A flat, mixed surface poses an awkward problem in recognition: part of it is nonpolar and wants to be covered, while the rest carries charges and polar groups that must be met rather than buried. The target here, a group 2 family glycosyltransferase from the Bacteroidota/Chlorobiota group, offers such a site. Leucines on its helices lie near arginines, and strands and loops add further polar and charged groups. The binder is a nanobody, a single antibody domain that reaches its target mainly through three variable loops, the CDRs. Everything below, structures and effects on binding alike, comes from computer prediction judged at the interface, not from measurement, and whether any of these designs binds in reality is unknown.

Target sequence: MLQPTFSIITITYNAVRLVEQTLLNVLSQSYPNIEYIVIDGGSTDGTVDIIKRYESGLAYWVSEPDKGIYDAMNKGLQKATGDYVWFINAGDSLCSSDTVQSVVSRLQKRKTLPDIIYGETNIVDEERRSLGLRRLRAPRKLSWKSFRMGMLVCHQSFIPKRTVAPLYDLQYRYSADFDWCIRCMKQARSFCNTHLILSDFLDGGTSTTQRKASLRERYAIMCKYYGTFVTVLLHGWFAIRFYTAKCLKGRV

Starting binder sequence: QVQLVESGGGLVQAGDSLRLSCAASGLISSFVLMGWFRQAPGREREFVASILKSGRAFYGTDSVKGRFAISRDNAKNTMYLQMNSLKPEDTAVYYCAAIMLGGYGMLEEYWGQGTQVTVSS

A model of the two together, with the target as the first chain:
Amino acid sequence: MLQPTFSIITITYNAVRLVEQTLLNVLSQSYPNIEYIVIDGGSTDGTVDIIKRYESGLAYWVSEPDKGIYDAMNKGLQKATGDYVWFINAGDSLCSSDTVQSVVSRLQKRKTLPDIIYGETNIVDEERRSLGLRRLRAPRKLSWKSFRMGMLVCHQSFIPKRTVAPLYDLQYRYSADFDWCIRCMKQARSFCNTHLILSDFLDGGTSTTQRKASLRERYAIMCKYYGTFVTVLLHGWFAIRFYTAKCLKGRV
Amino acid sequence: QVQLVESGGGLVQAGDSLRLSCAASGLISSFVLMGWFRQAPGREREFVASILKSGRAFYGTDSVKGRFAISRDNAKNTMYLQMNSLKPEDTAVYYCAAIMLGGYGMLEEYWGQGTQVTVSS
């Protein structure tokens, strides 16, 4: 019977209105082998007071300034000792109190632990209303080349073994997670599609400027791993599909 | 119609013990968390203790740890706070609180009316 330990890592900064729901969501998981790590970026809005109320349920936590979200993720990753790392940031959640147990149940078909576990992501707004499944869907078979079609697996539903999870590359401000997932997959030899909805991702209403910067970083990352020629062709294909769908949608 | 009803408060002398109870009614599903907050006159409401359905307990300040013990009986939908070695600074209205996890990470909070605990010197 496979009973891995999950290092679940919550990154938070000035999230007093969001952090408790994430803390309780993880602490209430029915699966017992969870190492819960919380990295706070030096919050001043009462977030730390909430974390302290739950500190006996945490394997580790710290509140200190950081150099951005991926710096905080590296701090959590370096403290993790479990078999897997799983980021669930403040405002995000696991889909139910049984989510981790459901993942473990899917692993029982195997003789050994897969290097990467993944699944689907639900999108929620700030009022916790469902906006439906994430538009980019998890592929039936996943490889590092799968991200030629975009970030098909959400970071919060991408669960690598700690041993294939390198540090985040801090040269990227907005899309280090895209780079990181590709690097994990390049080191992985086995993958498990759970076919489950694993996480609820909070849609933060990203500004147009931040979105453009994120897309520029992802383009550069794609050029690095897939080559400039292939990357240009893929973006041309995406534009063709976008305008074709717009024309068909407009007729109906 | 979820209701939380506190009992067990009262007037005691320093060094005495009290046991507070909070009974939940109208509940179809279990609370993920139950707990106690207290508010002394002129002060902000302060966290005392809470307990998950699993029985994992959390405590506020170090001065409460070791003197107070929280427990819950899931079959009776009742939570208890055993308060030992009471001090005049423990004088406050004690509120039962509970949280249900709704869909998509939503928290639903419920509060009791409060019970007075007075510790004379």
């Amino acid at each position: 019977m496979l009973q891995p330990t999950f290092s679940i890592i919550t990154i938070t900064y000035n999230a007093v209105r969001l952090v408790e729901q994430t803390l309780l969501n993880v602490l209430s998981q029915s699966y017992p082998n969870i190492e819960y790590i919380v990295i706070d970026g030096g919050s001043t809005d009462g977030t730390v007071d909430i974390i302290k109320r739950y500190e006996s349920g945490l394997a580790y936590w710290v509140s200190e300034p950081d150099k951005g979200i991926y710096d905080a993720m590296n701090k959590g990753l370096q403290k993790a000792t479990g078999d897997y790392v799983w980021f669930i940031n403040a405002g995000d959640s696991l889909c139910s109190s049984d989510t981790v147990q459901s993942v473990v149940s899917r692993l029982q078909k195997r003789k050994t632990l897969p290097d990467i576990i993944y699944g689907e992501t639900n999108i929620v707004d700030e009022e916790r209303r469902s906006l439906g499944l994430r538009r980019l869907r998890a592929p039936r078979k996943l490889s590092w080349k799968s991200f030629r079609m975009g970030m098909l697996v959400c970071h919060q539903s991408f669960i690598p073994k700690r041993t294939v999870a390198p540090l985040y590359d801090l040269q990227y401000r907005y899309s280090a997670d895209f780079d990181w997932c590709i690097r994990c997959m390049k080191q992985a030899r086995s993958f498990c599609n759970t076919h489950l909805i694993l996480s609820d991702f909070l849609d933060g209403g990203t500004s147009t400027t931040q979105r453009k910067a994120s897309l520029r970083e992802r383009y550069a990352i794609m050029c690095k791993y897939y080559g400039t020629f292939v990357t240009v062709l893929l973006h041309g294909w995406f534009a063709i599909r976008f305008y074709t769908a717009k024309c068909l949608k407009g007729r109906v | 119609q979820v209701q939380l009803v506190e009992s067990g408060g009262g007037l005691v002398q320093a060094g005495d013990s009290l046991r507070l109870s909070c009974a939940a009614s109208g509940l179809i599903s279990s609370f993920v968390l139950m707990g106690w907050f207290r508010q002394a006159p002129g002060r902000e409401r302060e966290f005392v203790a809470s307990i998950l359905k699993s029985g994992r307990a959390f405590y506020g300040t170090d001065s409460v740890k070791g003197r107070f013990a929280i427990s819950r009986d899931n079959a009776k939908n009742t939570m208890y706070l055993q308060m030992n070695s009471l001090k005049p600074e423990d004088t406050a209205v004690y509120y039962c609180a509970a949280i249900m996890l709704g869909g998509y990470g939503m928290l639903e909070e419920y509060w009791g009316q409060g019970t007075q605990v007075t510790v004379s010197s």

Residues are numbered sequentially along each chain, not by an antibody scheme. In the starting model, the binder's Leu33 (CDR1), Leu52 (CDR2), and Ile99 and Leu107 (CDR3) cover the target's helical leucines, Leu24 and Leu27. Phe58, in CDR2, lies against the target's Tyr54 and Ser56. Tyr104, in CDR3, sits among the target's Asn122, Val124, Arg128, Ser130 and Asp200, and its backbone hydrogen-bonds to Arg128. Binder Glu109 lies close to target Glu20, a pairing of like charges. Each step below is compared with the incumbent, the best design so far.

When introduced into this binder, phenylalanine in place of Tyr104 together with arginine in place of Gly105 is predicted to impair binding severely. Both positions are in CDR3. Arg105 gains a salt bridge with the target's Asp200 and hydrogen bonds to Gln21 and Cys95, but Phe104 gives up all of Tyr104's contacts and rests on Arg129 instead. The likely cost is polar: phenylalanine lacks the hydroxyl that suits tyrosine to mixed surroundings. The starting design remains the incumbent.

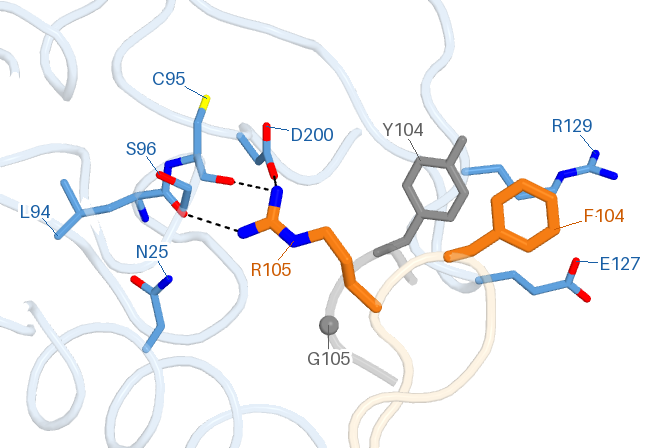
Phenylalanine in place of Tyr104 and arginine in place of Gly105, with old side chains gray, new ones orange and target residues, including Arg129 and Asp200, blue. Only one of the repeated predictions is pictured each time, with dashes for its possible hydrogen bonds; some don't hold up in repeat predictions, and the text doesn't count them.

The complex between the target and the variant with isoleucine in place of Leu52 and histidine in place of Tyr104 is predicted to bind far less tightly than the incumbent. Leu52 covers the target's Leu27 from CDR2, while Tyr104 holds the polar pocket. The variant's modelled placement is too uncertain to show what either new side chain does, and the pair does not reveal which replacement is at fault. The incumbent stands.

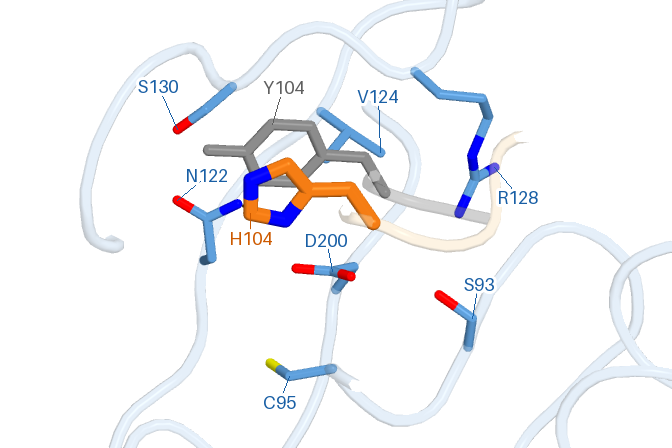
Histidine in place of Tyr104, with target residues including Asn122, Arg128 and Asp200.

Against the incumbent, threonine in place of Met100 is predicted to leave a better binder. This CDR3 residue has no steady contact with the target before or after the replacement. Nearby, Leu101 gains contact with the target's Asn25, while Phe58 loses Ser56. An indirect effect on the loop is possible, but the contacts do not explain the gain. Thr100 is carried forward.

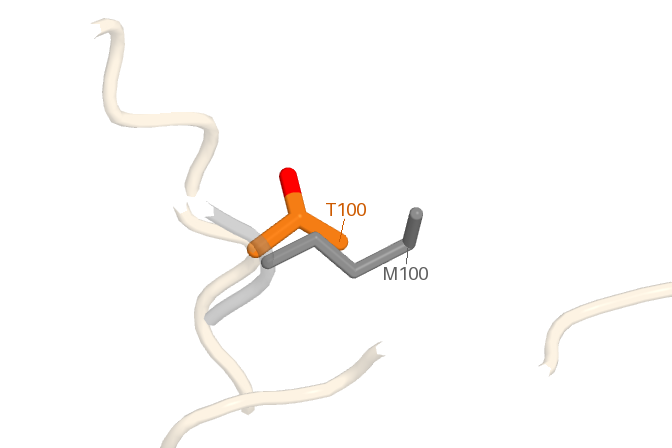
Threonine in place of Met100, with no target residue close enough to be drawn.

When introduced into this binder, glutamate in place of Phe58 together with aspartate in place of Tyr104 is predicted to impair binding severely. In the incumbent, Phe58 lies against the target's Tyr54, and Tyr104 touches Asn122, Val124, Arg128 and Ser130. The model offers no reliable placement for the variant. One plausible reason is that Glu58 puts a charge where an aromatic ring had met another. The incumbent is kept.

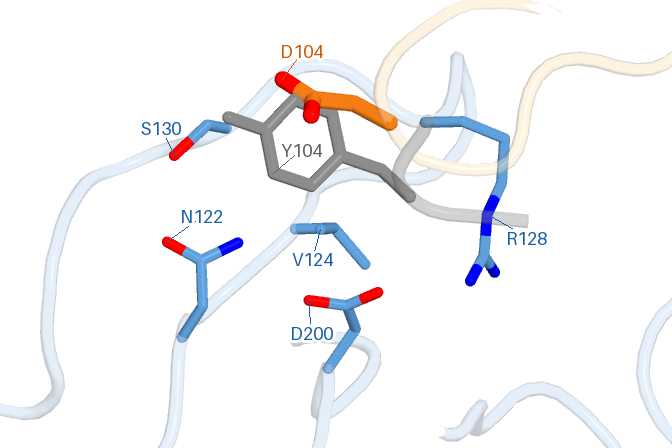
Aspartate in place of Tyr104, laid onto the earlier design's pose, with target residues including Asn122, Arg128 and Asp200.

The complex between the target and the variant with threonine in place of both Ala57 and Glu108 is predicted to bind more tightly than the incumbent. Position 57, in CDR2, only grazes the target's Ser56, and still does as threonine. Position 108, in CDR3, has no steady contact either way. The changes appear next door: Phe58 regains Ser56, and Leu101 reaches Gln21. These may contribute, but the two replacements cannot be separated. Both threonines are carried forward.

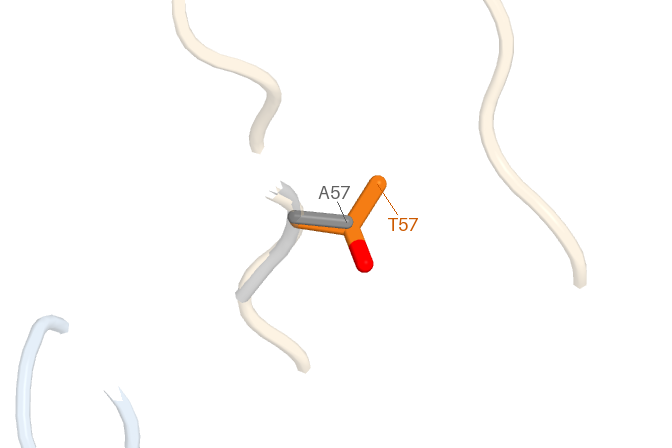
Threonine in place of Ala57, with no target residue close enough to be drawn.

Against the incumbent, proline in place of Ser30 together with serine in place of Gly105 is predicted to leave a much poorer binder. Ser30, in CDR1, does not touch the target, and neither does Pro30. Ser105 gains hydrogen bonds to the target's Asn25 and Ser93, though Tyr104 loses contact with Asn122. Proline restricts the backbone and may disturb its loop, but the contacts alone do not account for so large a drop. Neither replacement is kept.

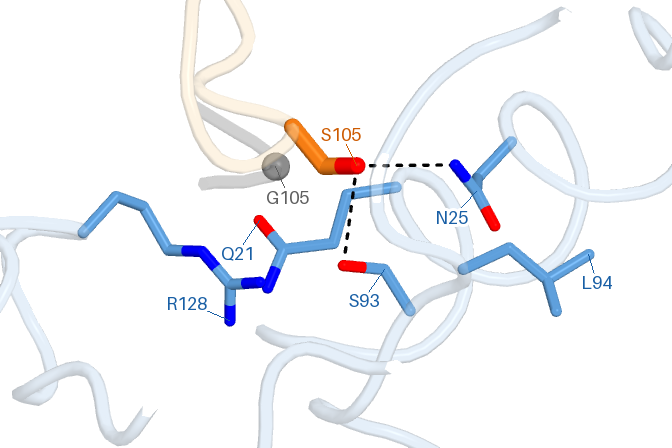
Serine in place of Gly105, with target residues including Gln21, Asn25 and Ser93.

When introduced into this binder, arginine in place of Gly103 together with aspartate in place of Glu109 is predicted to impair binding severely. Asp109 no longer crowds the target's Glu20 with like charge, and Leu107 gains Leu24. Yet Phe37, in the framework, loses Arg53, and Leu101 loses Gln21. Gly103 had lightly touched the target's Arg128, so a second positive charge there may be unwelcome. The incumbent is unchanged.

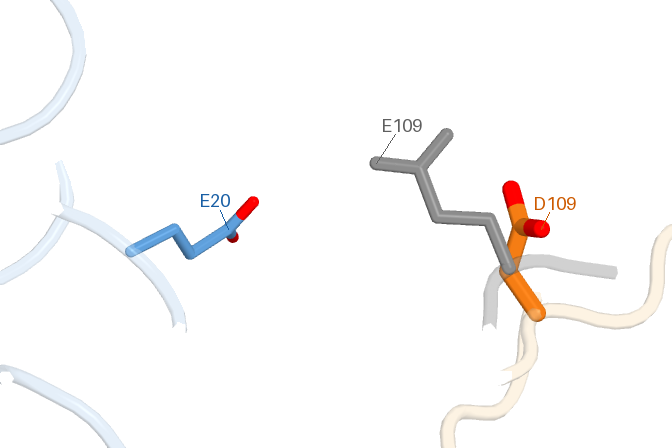
Aspartate in place of Glu109, with the target's Glu20.

The complex between the target and the variant with glutamine in place of Arg56 and asparagine in place of Phe58 is predicted to bind far less tightly than the incumbent. Both residues belong to CDR2. Arg56 makes only slight contact with the target's Leu27 and Gly57, whereas Phe58 covers Tyr54 and Ser56. The new contacts cannot be read with confidence. Asparagine is small and polar, probably a poor substitute for the ring, though Gln56 may share the blame. The incumbent stays.

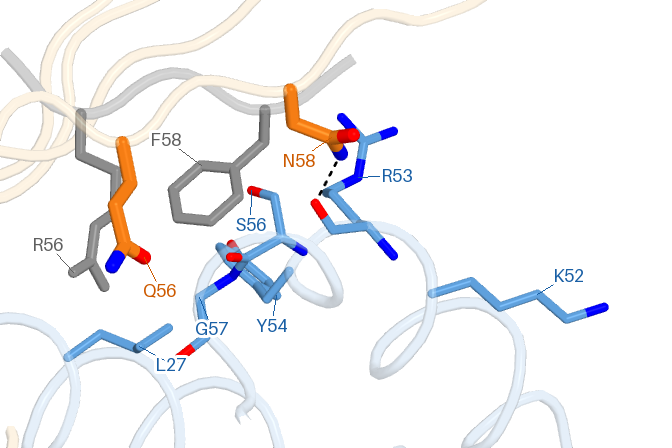
Asparagine in place of Phe58 and glutamine in place of Arg56, with target residues including Leu27, Tyr54 and Ser56.

Against the incumbent, histidine in place of Tyr104 is predicted to leave the binder essentially unchanged. His104 hydrogen-bonds to the target's Asn122 and Asp200, touches Val124 and Ser130, and keeps the backbone hydrogen bond to Arg128. It loses the side-chain contact with Arg128 that tyrosine had. New polar contacts may simply offset that loss. Without a gain, the replacement is not carried forward, and Tyr104 stays.

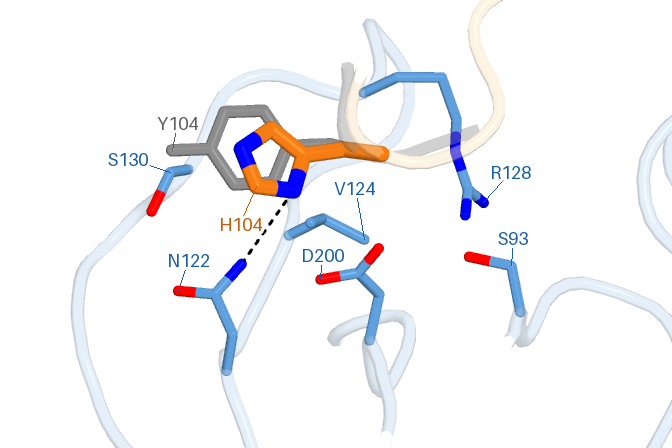
Histidine in place of Tyr104, with target residues including Asn122, Val124 and Asp200.

When introduced into this binder, tyrosine in place of Ile99 together with methionine in place of Gly105 is predicted to impair binding severely. Ile99 covers the target's Leu24 from CDR3. Gly105 has no side chain and sits lightly beside Gln21, Ser93, Arg128 and Asp200. The variant's pose is unreliable. Both newcomers are larger than what they replace, so crowding is a reasonable suspicion, with no way to divide it between them. The incumbent holds.

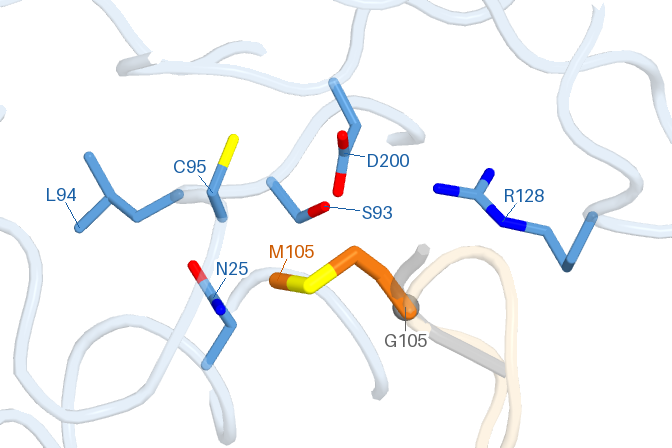
Methionine in place of Gly105, laid onto the earlier design's pose, with target residues including Asn25, Ser93 and Asp200.

The complex between the target and the variant with methionine in place of Phe58 is predicted to bind far less tightly than the incumbent. This replacement is made alone, so the loss belongs to it. Phe58 lies on the target's Tyr54 and Ser56, and no trustworthy contacts replace these. Methionine is also nonpolar, which suggests that the site needs more than nonpolar character, perhaps the flat ring itself. Phe58 remains.

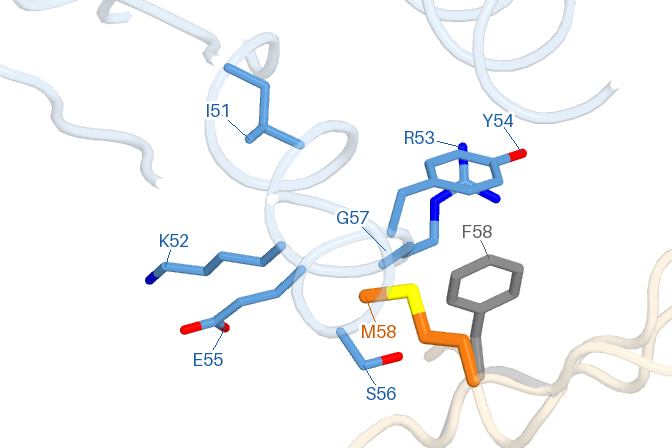
Methionine in place of Phe58, laid onto the earlier design's pose, with target residues including Tyr54 and Ser56.

Against the incumbent, histidine in place of Tyr104 together with serine in place of Gly105 is predicted to leave a better binder. His104 hydrogen-bonds to the target's Asn122 and Asp200, and this time also keeps contact with Arg128. Ser105 adds a hydrogen bond to Asn25. Since histidine alone made no difference in this same background, serine probably supplies the advantage, at least in histidine's company. Both are carried forward.

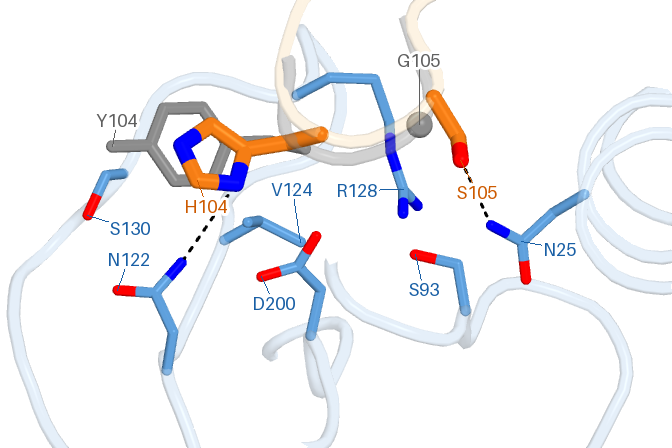
Histidine in place of Tyr104 and serine in place of Gly105, with target residues including Asn25, Asn122 and Asp200.

When introduced into this binder, phenylalanine in place of Leu52 together with methionine in place of Leu101 is predicted to impair binding severely. Phe52 reaches the target's Leu24 and Ser28 as well as Leu27, but Met101 loses Gln21. Elsewhere, Leu33 loses Leu24 and Tyr54, and Phe37 loses Arg53. The bulkier Phe52 may gain its contacts by displacing its neighbors. The incumbent is retained.

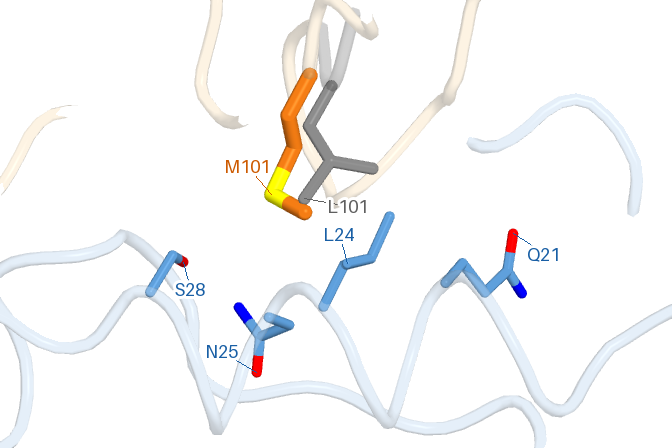
Methionine in place of Leu101, with target residues Gln21, Leu24, Asn25 and Ser28.

The complex between the target and the variant with isoleucine in place of Phe58 and methionine in place of His104 is predicted to bind far less tightly than the incumbent. Phe58 touches the target's Tyr54, and His104 hydrogen-bonds to Asn122 and Asp200. The new arrangement cannot be modelled reliably. Methionine's nonpolar side chain is a poor match for those polar partners, while Ile58 also sacrifices the ring. The incumbent remains.

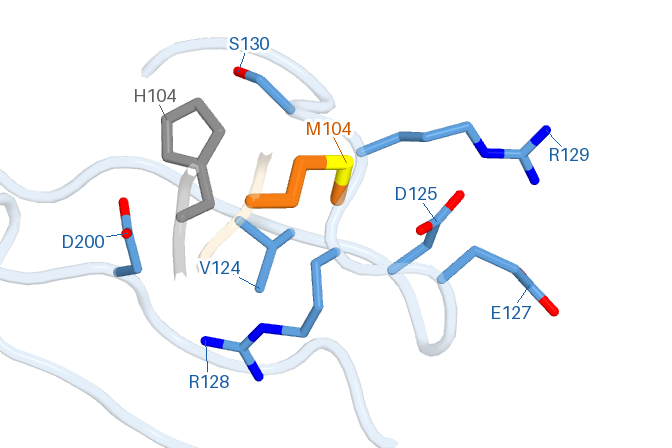
Methionine in place of His104, laid onto the earlier design's pose, with target residues including Val124, Arg128 and Asp200.

Against the incumbent, phenylalanine in place of Leu52 together with arginine in place of Leu107 is predicted to leave a much poorer binder. Leu52 covers the target's Leu27, and Leu107, in CDR3, lies on Glu20 and Gln21. Arginine might be expected to welcome Glu20's opposite charge, but no dependable contact emerges. The contacts cannot say which replacement does the damage. Both leucines stay.

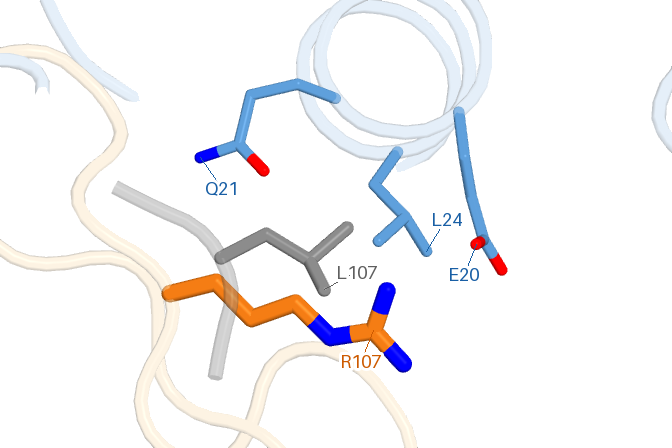
Arginine in place of Leu107, with target residues Glu20, Gln21 and Leu24.

When introduced into this binder, tryptophan in place of Phe58 together with asparagine in place of His104 is predicted to impair binding severely. Tryptophan keeps an aromatic surface for the target's Tyr54, and asparagine can still hydrogen-bond, yet no credible pose results. Tryptophan's greater size may not fit where phenylalanine does, though Asn104 could be equally responsible. The incumbent is unchanged.

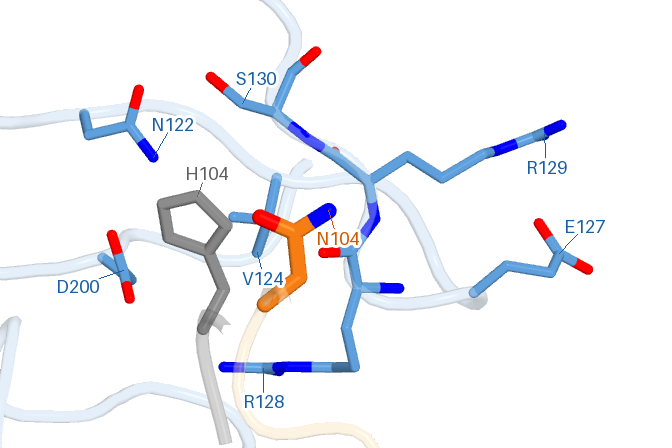
Asparagine in place of His104, laid onto the earlier design's pose, with target residues including Asn122, Arg128 and Asp200.

The best design overall therefore carries Thr57, Thr100, His104, Ser105 and Thr108, and is predicted to bind far better than the starting design.

Final binder sequence: QVQLVESGGGLVQAGDSLRLSCAASGLISSFVLMGWFRQAPGREREFVASILKSGRTFYGTDSVKGRFAISRDNAKNTMYLQMNSLKPEDTAVYYCAAITLGGHSMLTEYWGQGTQVTVSS

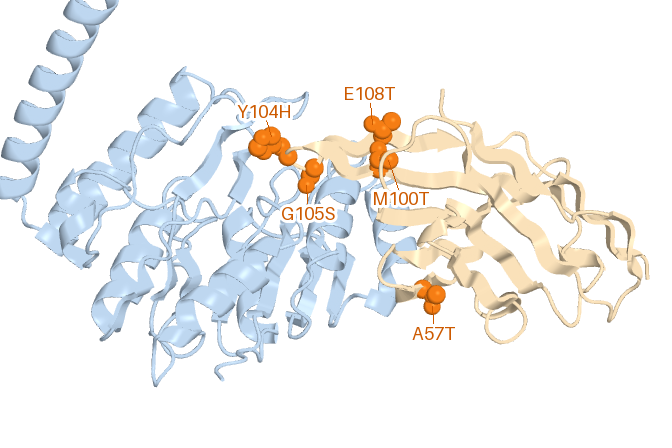
The whole final complex, with the target pale blue, the binder pale orange and the side chains that differ from the start shown as orange spheres.

What the predictions favor for this target is a nonpolar base with a polar CDR3 tip. Phe58 is the clearest requirement: glutamate, asparagine, methionine, isoleucine and tryptophan all accompany large predicted losses, and methionine does so alone. Leucine is favored at position 52, over the target's Leu27; isoleucine and phenylalanine both fare badly there, though always beside another replacement. Ile99, Leu101 and Leu107 are also best left as they are, with the same reservation. Leu33, Phe37, Phe47 and Met106 make contacts too, but were never varied.

Position 104 calls for a side chain that can work among Asn122, Arg128 and Asp200. Tyrosine and histidine are predicted to serve equally well alone, and histidine does better beside Ser105. Phenylalanine, aspartate, methionine and asparagine all appear in failing pairs, so their individual effects remain unproven. At position 105, small and polar serine is favored in histidine's company, while arginine and methionine appear only in poor combinations. Arginine at 103, near the target's Arg128, is best avoided, if tentatively. The closeness of Glu109 to Glu20 looks like a flaw, but the one attempt to ease it came with that arginine and settles nothing.

Finally, threonines at 57, 100 and 108 accompany predicted gains with little or no direct contact. Positions beside the interface deserve attention too, even when the contacts cannot say why.